# Tuning a nanobody against an archaeal HEPN domain protein

The target is a HEPN domain-containing protein from Archaea: MKGYEECMGNGLLRKIPPSRQKAGESMKAAKNWIGEAEKNIQNQTFNSSVISSYLAMFHSARSILFKDGVREKSHFCIARYLEEKYAKPGSLEQKWIDLLDYYRDLRHERPIQHKFFH

The starting binder is a nanobody, numbered sequentially along its chain: QVQLVESGGGSVQAGGSLRLSCAASGQTLFGYVVGWFRQAPGKEREGVAALVAIGGETYYADSVKGRFTVSLDNAKNTVYLQMNSLKPEDTALYYCAAIKISDSYTSDSDEGFYWGQGTQVTVSA

The two are predicted to dock like this:
Amino acid sequence: MKGYEECMGNGLLRKIPPSRQKAGESMKAAKNWIGEAEKNIQNQTFNSSVISSYLAMFHSARSILFKDGVREKSHFCIARYLEEKYAKPGSLEQKWIDLLDYYRDLRHERPIQHKFFH
Amino acid sequence: QVQLVESGGGSVQAGGSLRLSCAASGQTLFGYVVGWFRQAPGKEREGVAALVAIGGETYYADSVKGRFTVSLDNAKNTVYLQMNSLKPEDTALYYCAAIKISDSYTSDSDEGFYWGQGTQVTVSA
Repeated sequence: MKGYEECMGNGLLRKIPPSRQKAGESMKAAKNWIGEAEKNIQNQTFNSSVISSYLAMFHSARSILFKDGVREKSHFCIARYLEEKYAKPGSLEQKWIDLLDYYRDLRHERPIQHKFFH
Repeated sequence: QVQLVESGGGSVQAGGSLRLSCAASGQTLFGYVVGWFRQAPGKEREGVAALVAIGGETYYADSVKGRFTVSLDNAKNTVYLQMNSLKPEDTALYYCAAIKISDSYTSDSDEGFYWGQGTQVTVSA
């Protein structure tokens, strides 16, 4: 029920002018966060490594949106856009969308405990 | 999209063991949270165990911690529930359930789950 169509219908994905400059800035940010994730793994600070890994994936995804002229208003909807426009047509493996969703949920509350054990 | 078929239920004496299986088809479980619920007659359905397929994290109800183990075989796309030290109060219909990670954050407790048909576990005193 909640997916790409709801993201579009609620204005959580908006058209913007395509920007190679903003796409490039997002890729640079993604590379910086990869470096932070590597440091956090070396230091065995796993909460920090999860956050850094998510931010790296998020900024990589956002680079694609800037290139396509799309702006997201929620991190959930960035994944829905990539799923609809890239994974379904076969341009991107679905497992990368699943990883983005997984890391987004890890940095938030424990929704799995709520869904299974309330 | 994903279809779940449980097996491995049966009758066992208290203190015994059983292993439940849940074979998934239609989709790989990679993007799912998968687990087990149970319902005894006259009682509400309750969660027993859950596993996040990507990271392998596991969660258990307090009543089964230390006795039950949930696991996943990625190659067979199958989740298992190993039940040891079984008690009469474990008697229930056991359901396999799966939910996409993207749907796991919703507030409606039943929305987004795919369910198996259930397999009966009966533990005699």

All structures and binding changes here are computed predictions, not experimental observations.

## Mutant 1

Q: Do G31→L, E57→L and I101→Y together help or harm the binder's predicted binding?

A: They harm it, and the starting design stays. Originally, G31 in CDR1 grazes target D98, E57 in CDR2 hydrogen-bonds to target Y102, and I101 in CDR3 rests against target D101 and Y102. Leucine cannot make that hydrogen bond, and the other substitutions add bulk. The mutant has no reliable pose, so the cause stays open.

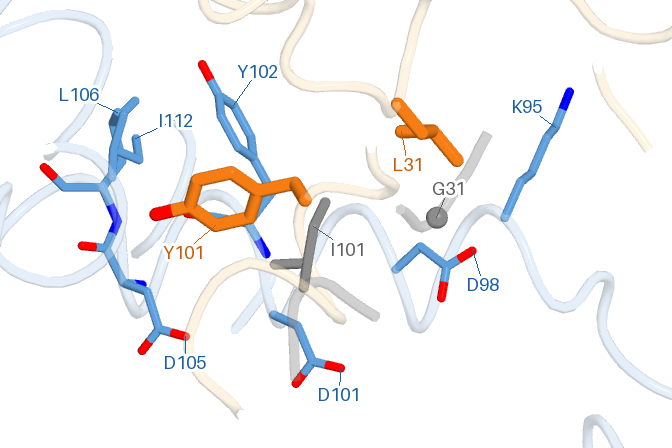
I101→Y and G31→L near target D98, D101 and Y102, with old side chains gray, new ones orange and target residues blue. Each close-up shows one of several predicted models, with close polar atoms joined by dashes; the text follows the consensus of the predictions, so the two can differ.

## Mutant 2

Q: How does predicted affinity change with F30→K, I54→W and E57→P?

A: It falls, and no convincing pose emerges. Binder F30 (CDR1) and I54 (CDR2) normally share a patch around target D98 and L99. Lysine puts a charge there, tryptophan needs more room, and proline gives up E57's hydrogen bond. Any of these could be responsible.

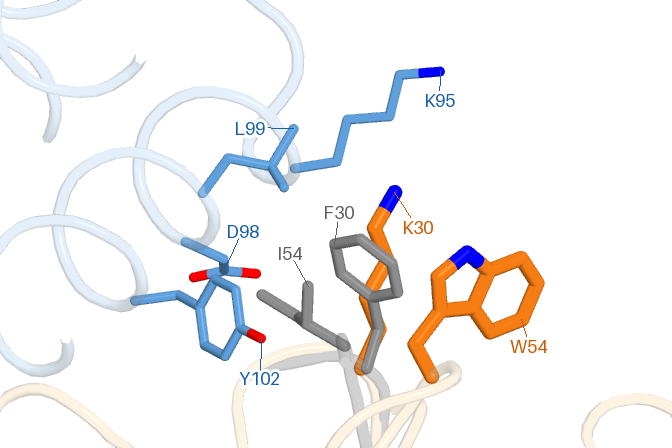
I54→W and F30→K laid onto the earlier pose, beside target K95, D98, L99 and Y102.

## Mutant 3

Q: Is the modelled effect of K100→R and Y105→H on affinity positive, negative or null?

A: Positive, making this the best design so far. In CDR3, K100 forms a salt bridge with target E83. Arginine, with its broad charged tip, reaches both E83 and D98, though it also approaches the target's positive R80. Binder residue 105 moves from target F76 to target D105, and binder E111 gains a salt bridge to target K2. Better charge pairing may explain the gain, but neither substitution is tested alone.

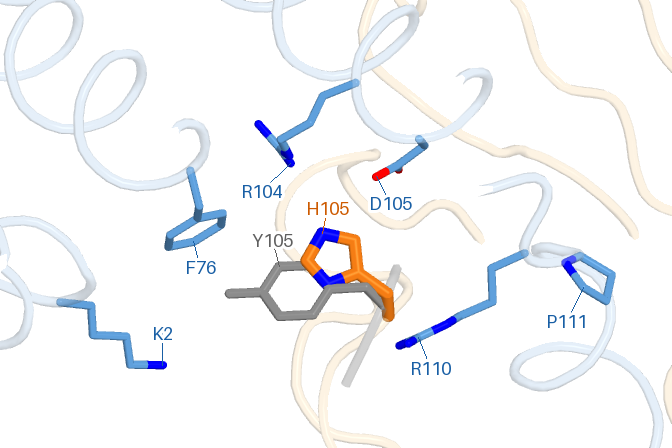
Y105→H with target K2, F76, D105 and P111.

## Mutant 4

Q: If you tried G35→D, I54→L and S104→E, what would you expect for binding?

A: A steep predicted decline, with no dependable pose. Binder G35 lightly touches target F116, and S104 in CDR3 lies against target I112, so two acids arrive beside hydrophobic side chains. That may be costly, as may reshaping I54 where it meets target D98, L99 and Y102.

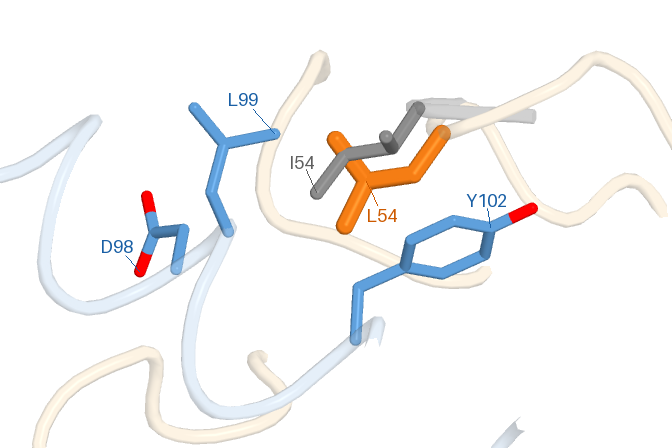
I54→L laid onto the earlier pose, next to target D98, L99 and Y102.

## Mutant 5

Q: My colleague thinks the G35→I, R100→L mutant binds more poorly than the best design so far. Do the predictions agree?

A: Yes, it is predicted to bind far more poorly. Leucine cannot replace R100's salt bridges to target E83 and D98, and isoleucine may crowd target F116 where glycine takes almost no space. Without a trustworthy pose, both explanations are inferences.

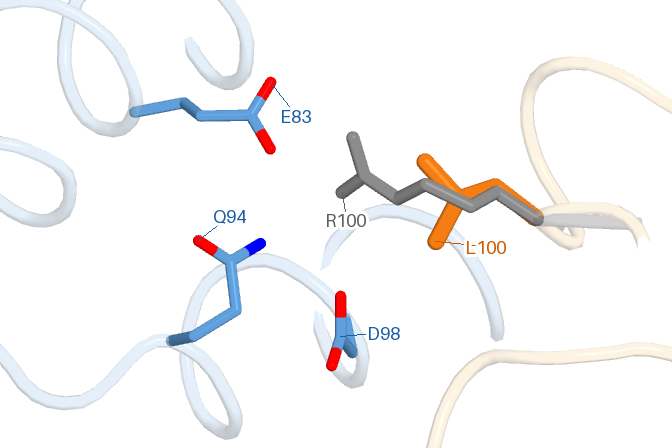
R100→L laid onto the earlier pose, among target E83, Q94 and D98.

## Mutant 6

Q: Are V33→F, H105→V and D108→T predicted to help or harm binding?

A: They harm it badly, leaving the pose uncertain. Binder V33 in CDR1 fits against target I112 and F116, where a phenyl ring may be too large. In CDR3, H105 touches target D105, while D108 has no consistent contact at this stage. The three effects cannot be separated.

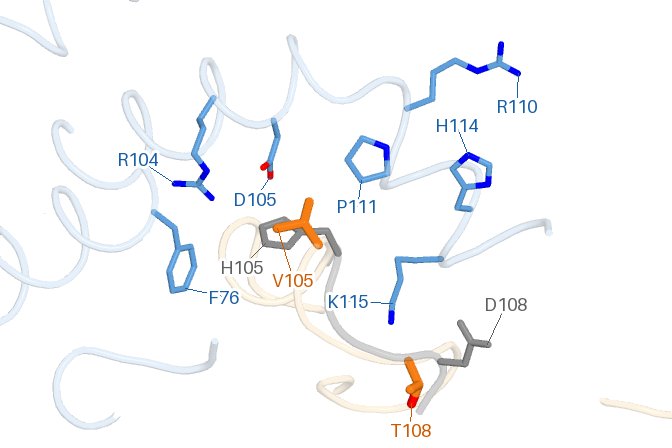
H105→V and D108→T with target F76, D105, P111, H114 and K115.

## Mutant 7

Q: What happens to predicted affinity with G55→V and F113→M?

A: It falls sharply, and the binder finds no settled position. Binder F113 in CDR3 lies against target K115 and F116, and flexible methionine may be a poor replacement for its flat ring. G55 only brushes target Y102, but valine could restrict the CDR2 backbone.

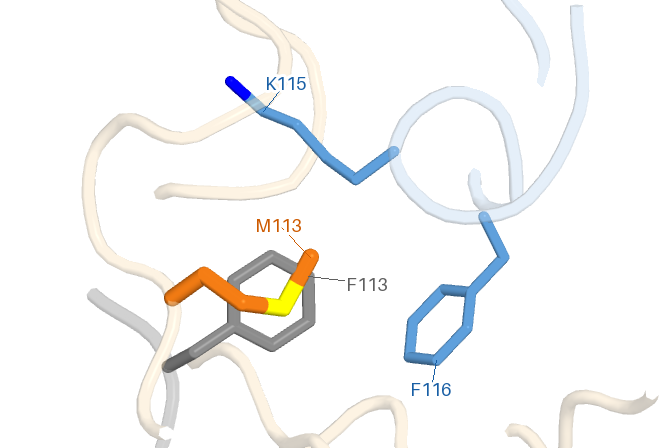
F113→M beside target K115 and F116.

## Mutant 8

Q: Do G31→L and E57→Q have a positive, negative or null effect on computed affinity?

A: Strongly negative, with no credible pose. Glutamine can still hydrogen-bond, but being neutral, it may hold target Y102 less well than glutamate does. Alternatively, leucine may not fit beside target D98. Every mutant that changes binder G31 or E57 fares worse, though neither is ever changed alone.

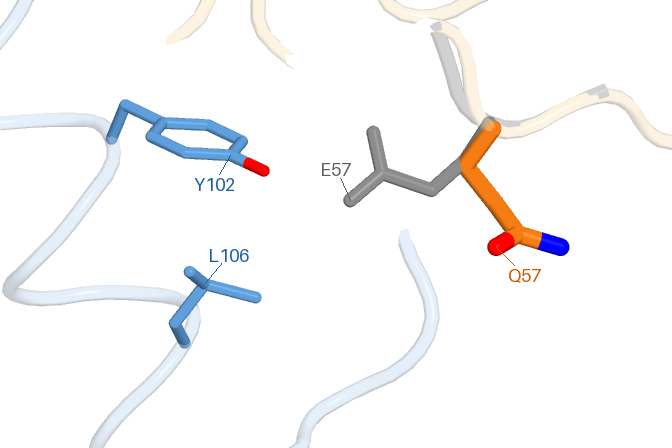
E57→Q laid onto the earlier pose, near target Y102 and L106.

## Mutant 9

Q: What would you anticipate for binding from I54→M alone?

A: A large predicted decline. Binder I54 nestles against target D98, L99 and Y102, and with methionine the complex can no longer be placed reliably. Both residues are hydrophobic and similar in size, so this patch probably depends on isoleucine's particular branched shape.

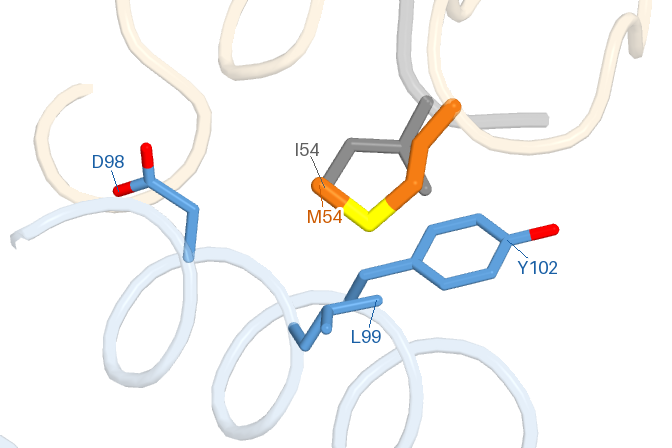
I54→M against target D98, L99 and Y102.

## Mutant 10

Q: Is my colleague right to expect weaker binding from D103→Y?

A: No, predicted binding is stronger, and this becomes the best design so far. D103 in CDR3 hardly reaches target K115, whereas Y103 makes a backbone hydrogen bond to it. Binder I99 gains contact with target I112, and binder I101 with target D105. Binder R100 moves clear of target R80, though binder A61 loses target F117. Since the new bond uses backbone, tyrosine may help by reseating the loop.

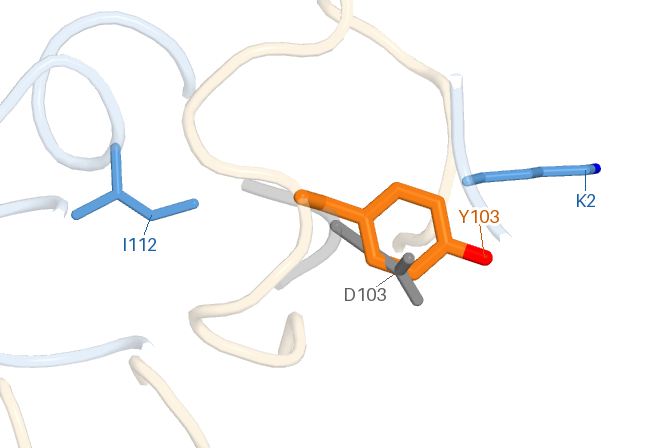
D103→Y with target K2 and I112.

## Mutant 11

Q: Does R100→H help or harm modelled binding?

A: It harms it. The binder's salt bridge to target D98 becomes a hydrogen bond, and binder I99 loses contact with target K115. Histidine is shorter and mostly neutral, so it seems only a partial stand-in for arginine at this acidic spot.

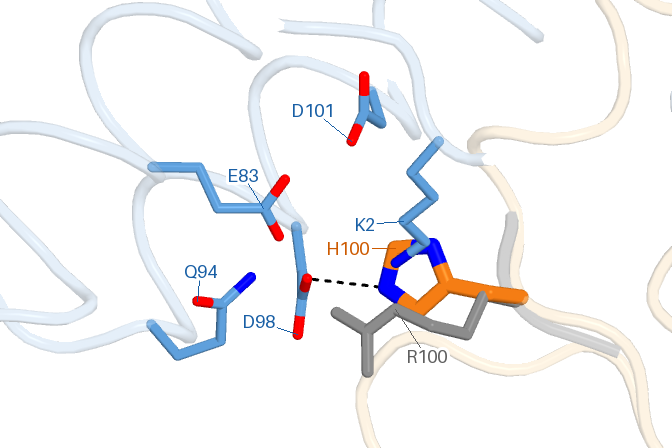
R100→H with target E83, Q94, D98 and D101.

## Mutant 12

Q: How does predicted affinity respond to S102→A, S104→I and H105→D?

A: It rises, and all three CDR3 substitutions carry forward. A102 keeps serine's contact with target D101. S104 touches target D105 and I112, while I104 lies against P111, I112 and the long side chain of K115. Binder residue 105 leaves target F76 for P111, despite now sitting near the target's like-charged D105.

Elsewhere, binder Y59 trades target Q113 for E109 and I112, binder A61 regains target F117, and binder I99 and I101 lose the contacts gained in mutant 10. Hydrophobic packing by I104 is a plausible source of the gain, but no mutant isolates it.

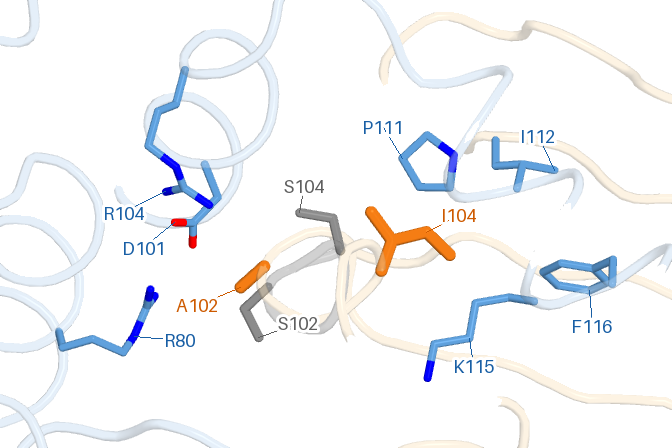
S104→I and S102→A with target D101, P111, I112 and K115.

## Mutant 13

Q: Is the predicted effect of D105→Y in the binder positive, negative or null?

A: Negative. Restoring tyrosine removes the like-charge pairing, keeps target P111, adds packing against target D105 and H108, and makes a hydrogen bond to the backbone of target E109. Meanwhile, binder Y59 swaps target E109 for Q113, binder I99 loses target K115, and binder I101 loses target H108. The local contacts do not explain the drop, although these losses nearby might.

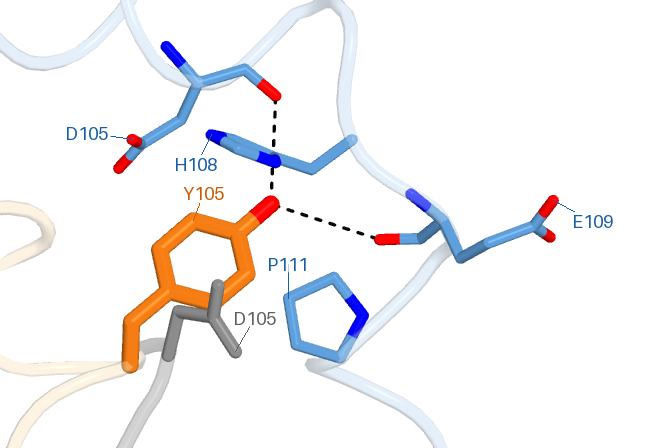
Binder D105→Y with target D105, H108, E109 and P111.

## Mutant 14

Q: If you tried R100→T, what would you expect for binding?

A: A severe predicted decline, with no reliable pose. In the best design so far, R100 bridges target E83 and D98 while sitting near target R80. Short, neutral threonine would remove that repulsion, but the salt bridges appear to matter much more.

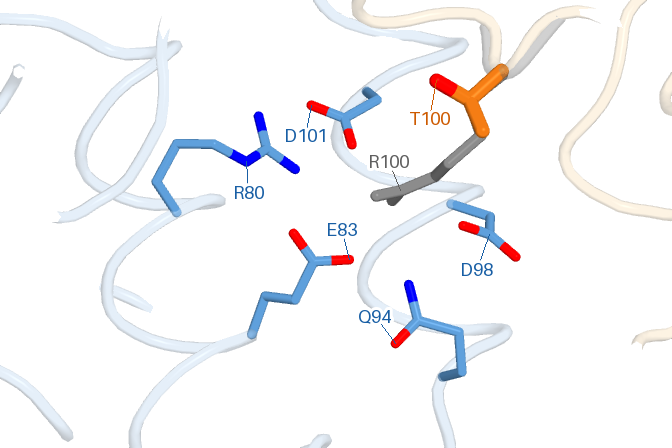
R100→T laid onto the earlier pose, near target R80, E83 and D98.

## Mutant 15

Q: My colleague expects G35→D, I54→V and F113→L to weaken binding. Is that the prediction?

A: Yes, by a wide margin, and the pose shifts. Binder D35 presses against target F116, V54 keeps target L99 and Y102 but loses D98, and L113 fails to hold target K115 and F116. Binder V33 loses F116 too, binder G47 loses its backbone hydrogen bond to that residue, and binder Y59 leaves target E109. This suggests a disrupted seat for F116, though the substitutions cannot be judged individually.

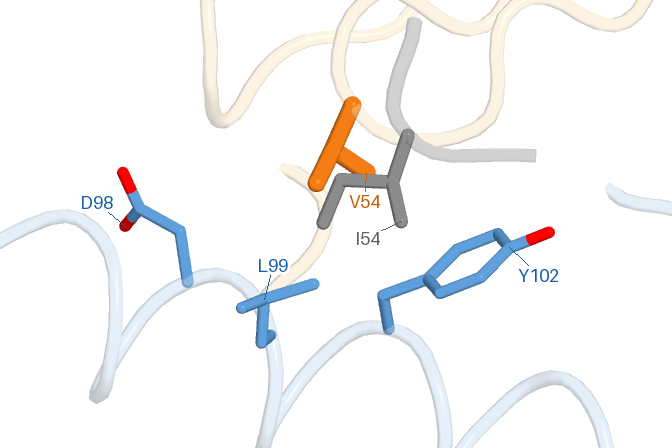
I54→V beside target D98, L99 and Y102.

## Mutant 16

Q: Is F30→M predicted to help or harm binding?

A: It harms it. Binder F30 covers target K95, D98 and L99, while methionine makes no lasting contact. A new backbone hydrogen bond from binder A102 to target R104 does not make up the difference. The rigid ring likely covers this stretch of helix better than a flexible chain.

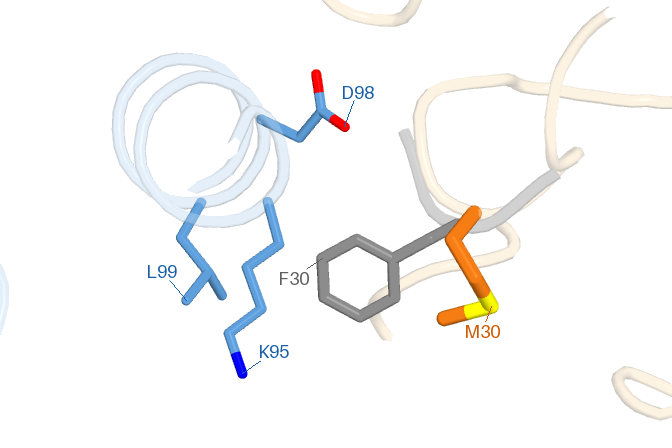
F30→M with target K95, D98 and L99.

## Mutant 17

Q: What does R100→S do to predicted affinity?

A: It falls steeply, and no confident placement remains. Like threonine, serine has neither the reach nor the charge to bridge target E83 and D98, which probably explains why both fare so poorly.

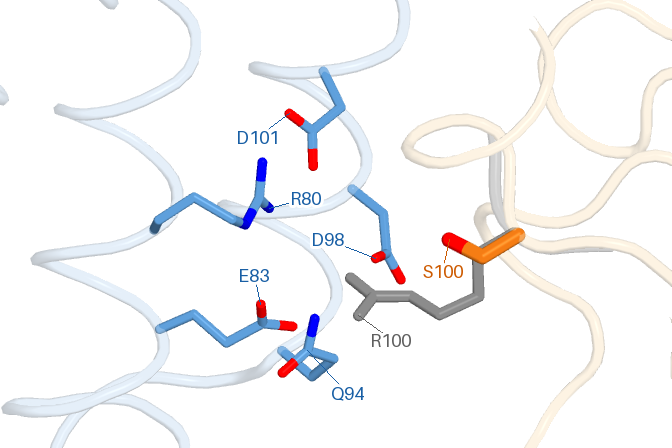
R100→S laid onto the earlier pose, near target R80, E83 and D98.

## What this target wants

The overall best is mutant 12, which carries K100→R, S102→A, D103→Y, S104→I and Y105→D relative to the start. Its predicted binding is far better than the starting design's, with moderate confidence in the modelled interface.

Its sequence is: QVQLVESGGGSVQAGGSLRLSCAASGQTLFGYVVGWFRQAPGKEREGVAALVAIGGETYYADSVKGRFTVSLDNAKNTVYLQMNSLKPEDTALYYCAAIRIAYIDTSDSDEGFYWGQGTQVTVSA

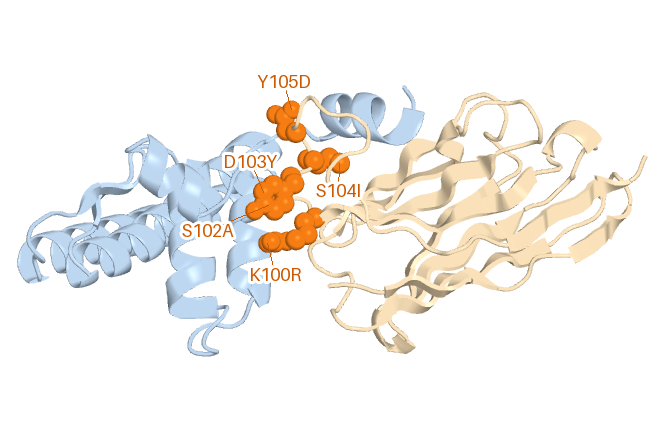
The final complex, with the target pale blue, the binder pale orange and side chains that differ from the start as orange spheres.

The predictions favor a long, positive side chain at binder position 100, with arginine pairing with target E83 and D98. On the neighboring patch, they favor the aromatic F30 and branched I54 over target D98 and L99, with binder E57 hydrogen-bonding to target Y102.

Target F116 and F117 appear to need a hydrophobic seat. Binder V33, F37, A50, I99 and F113 surround F116, while A50, Y59 and A61 meet F117. Hydrogen bonds from binder G47 to F116, and from binder T106, D108 and E111 to target K115, secure this region.

All the gains come from CDR3. The predictions favor tyrosine at 103, which ends up against target M1, K2 and F76, and the combination of a small A102, a hydrophobic I104 on target P111, I112 and K115, and aspartate over tyrosine at 105.

They argue against neutral or short residues at binder position 100, and against methionine at 30 or 54. Less certainly, since these changes only come in combination, they argue against enlarging binder G31, V33, G35 or G55, and against replacing E57 or F113.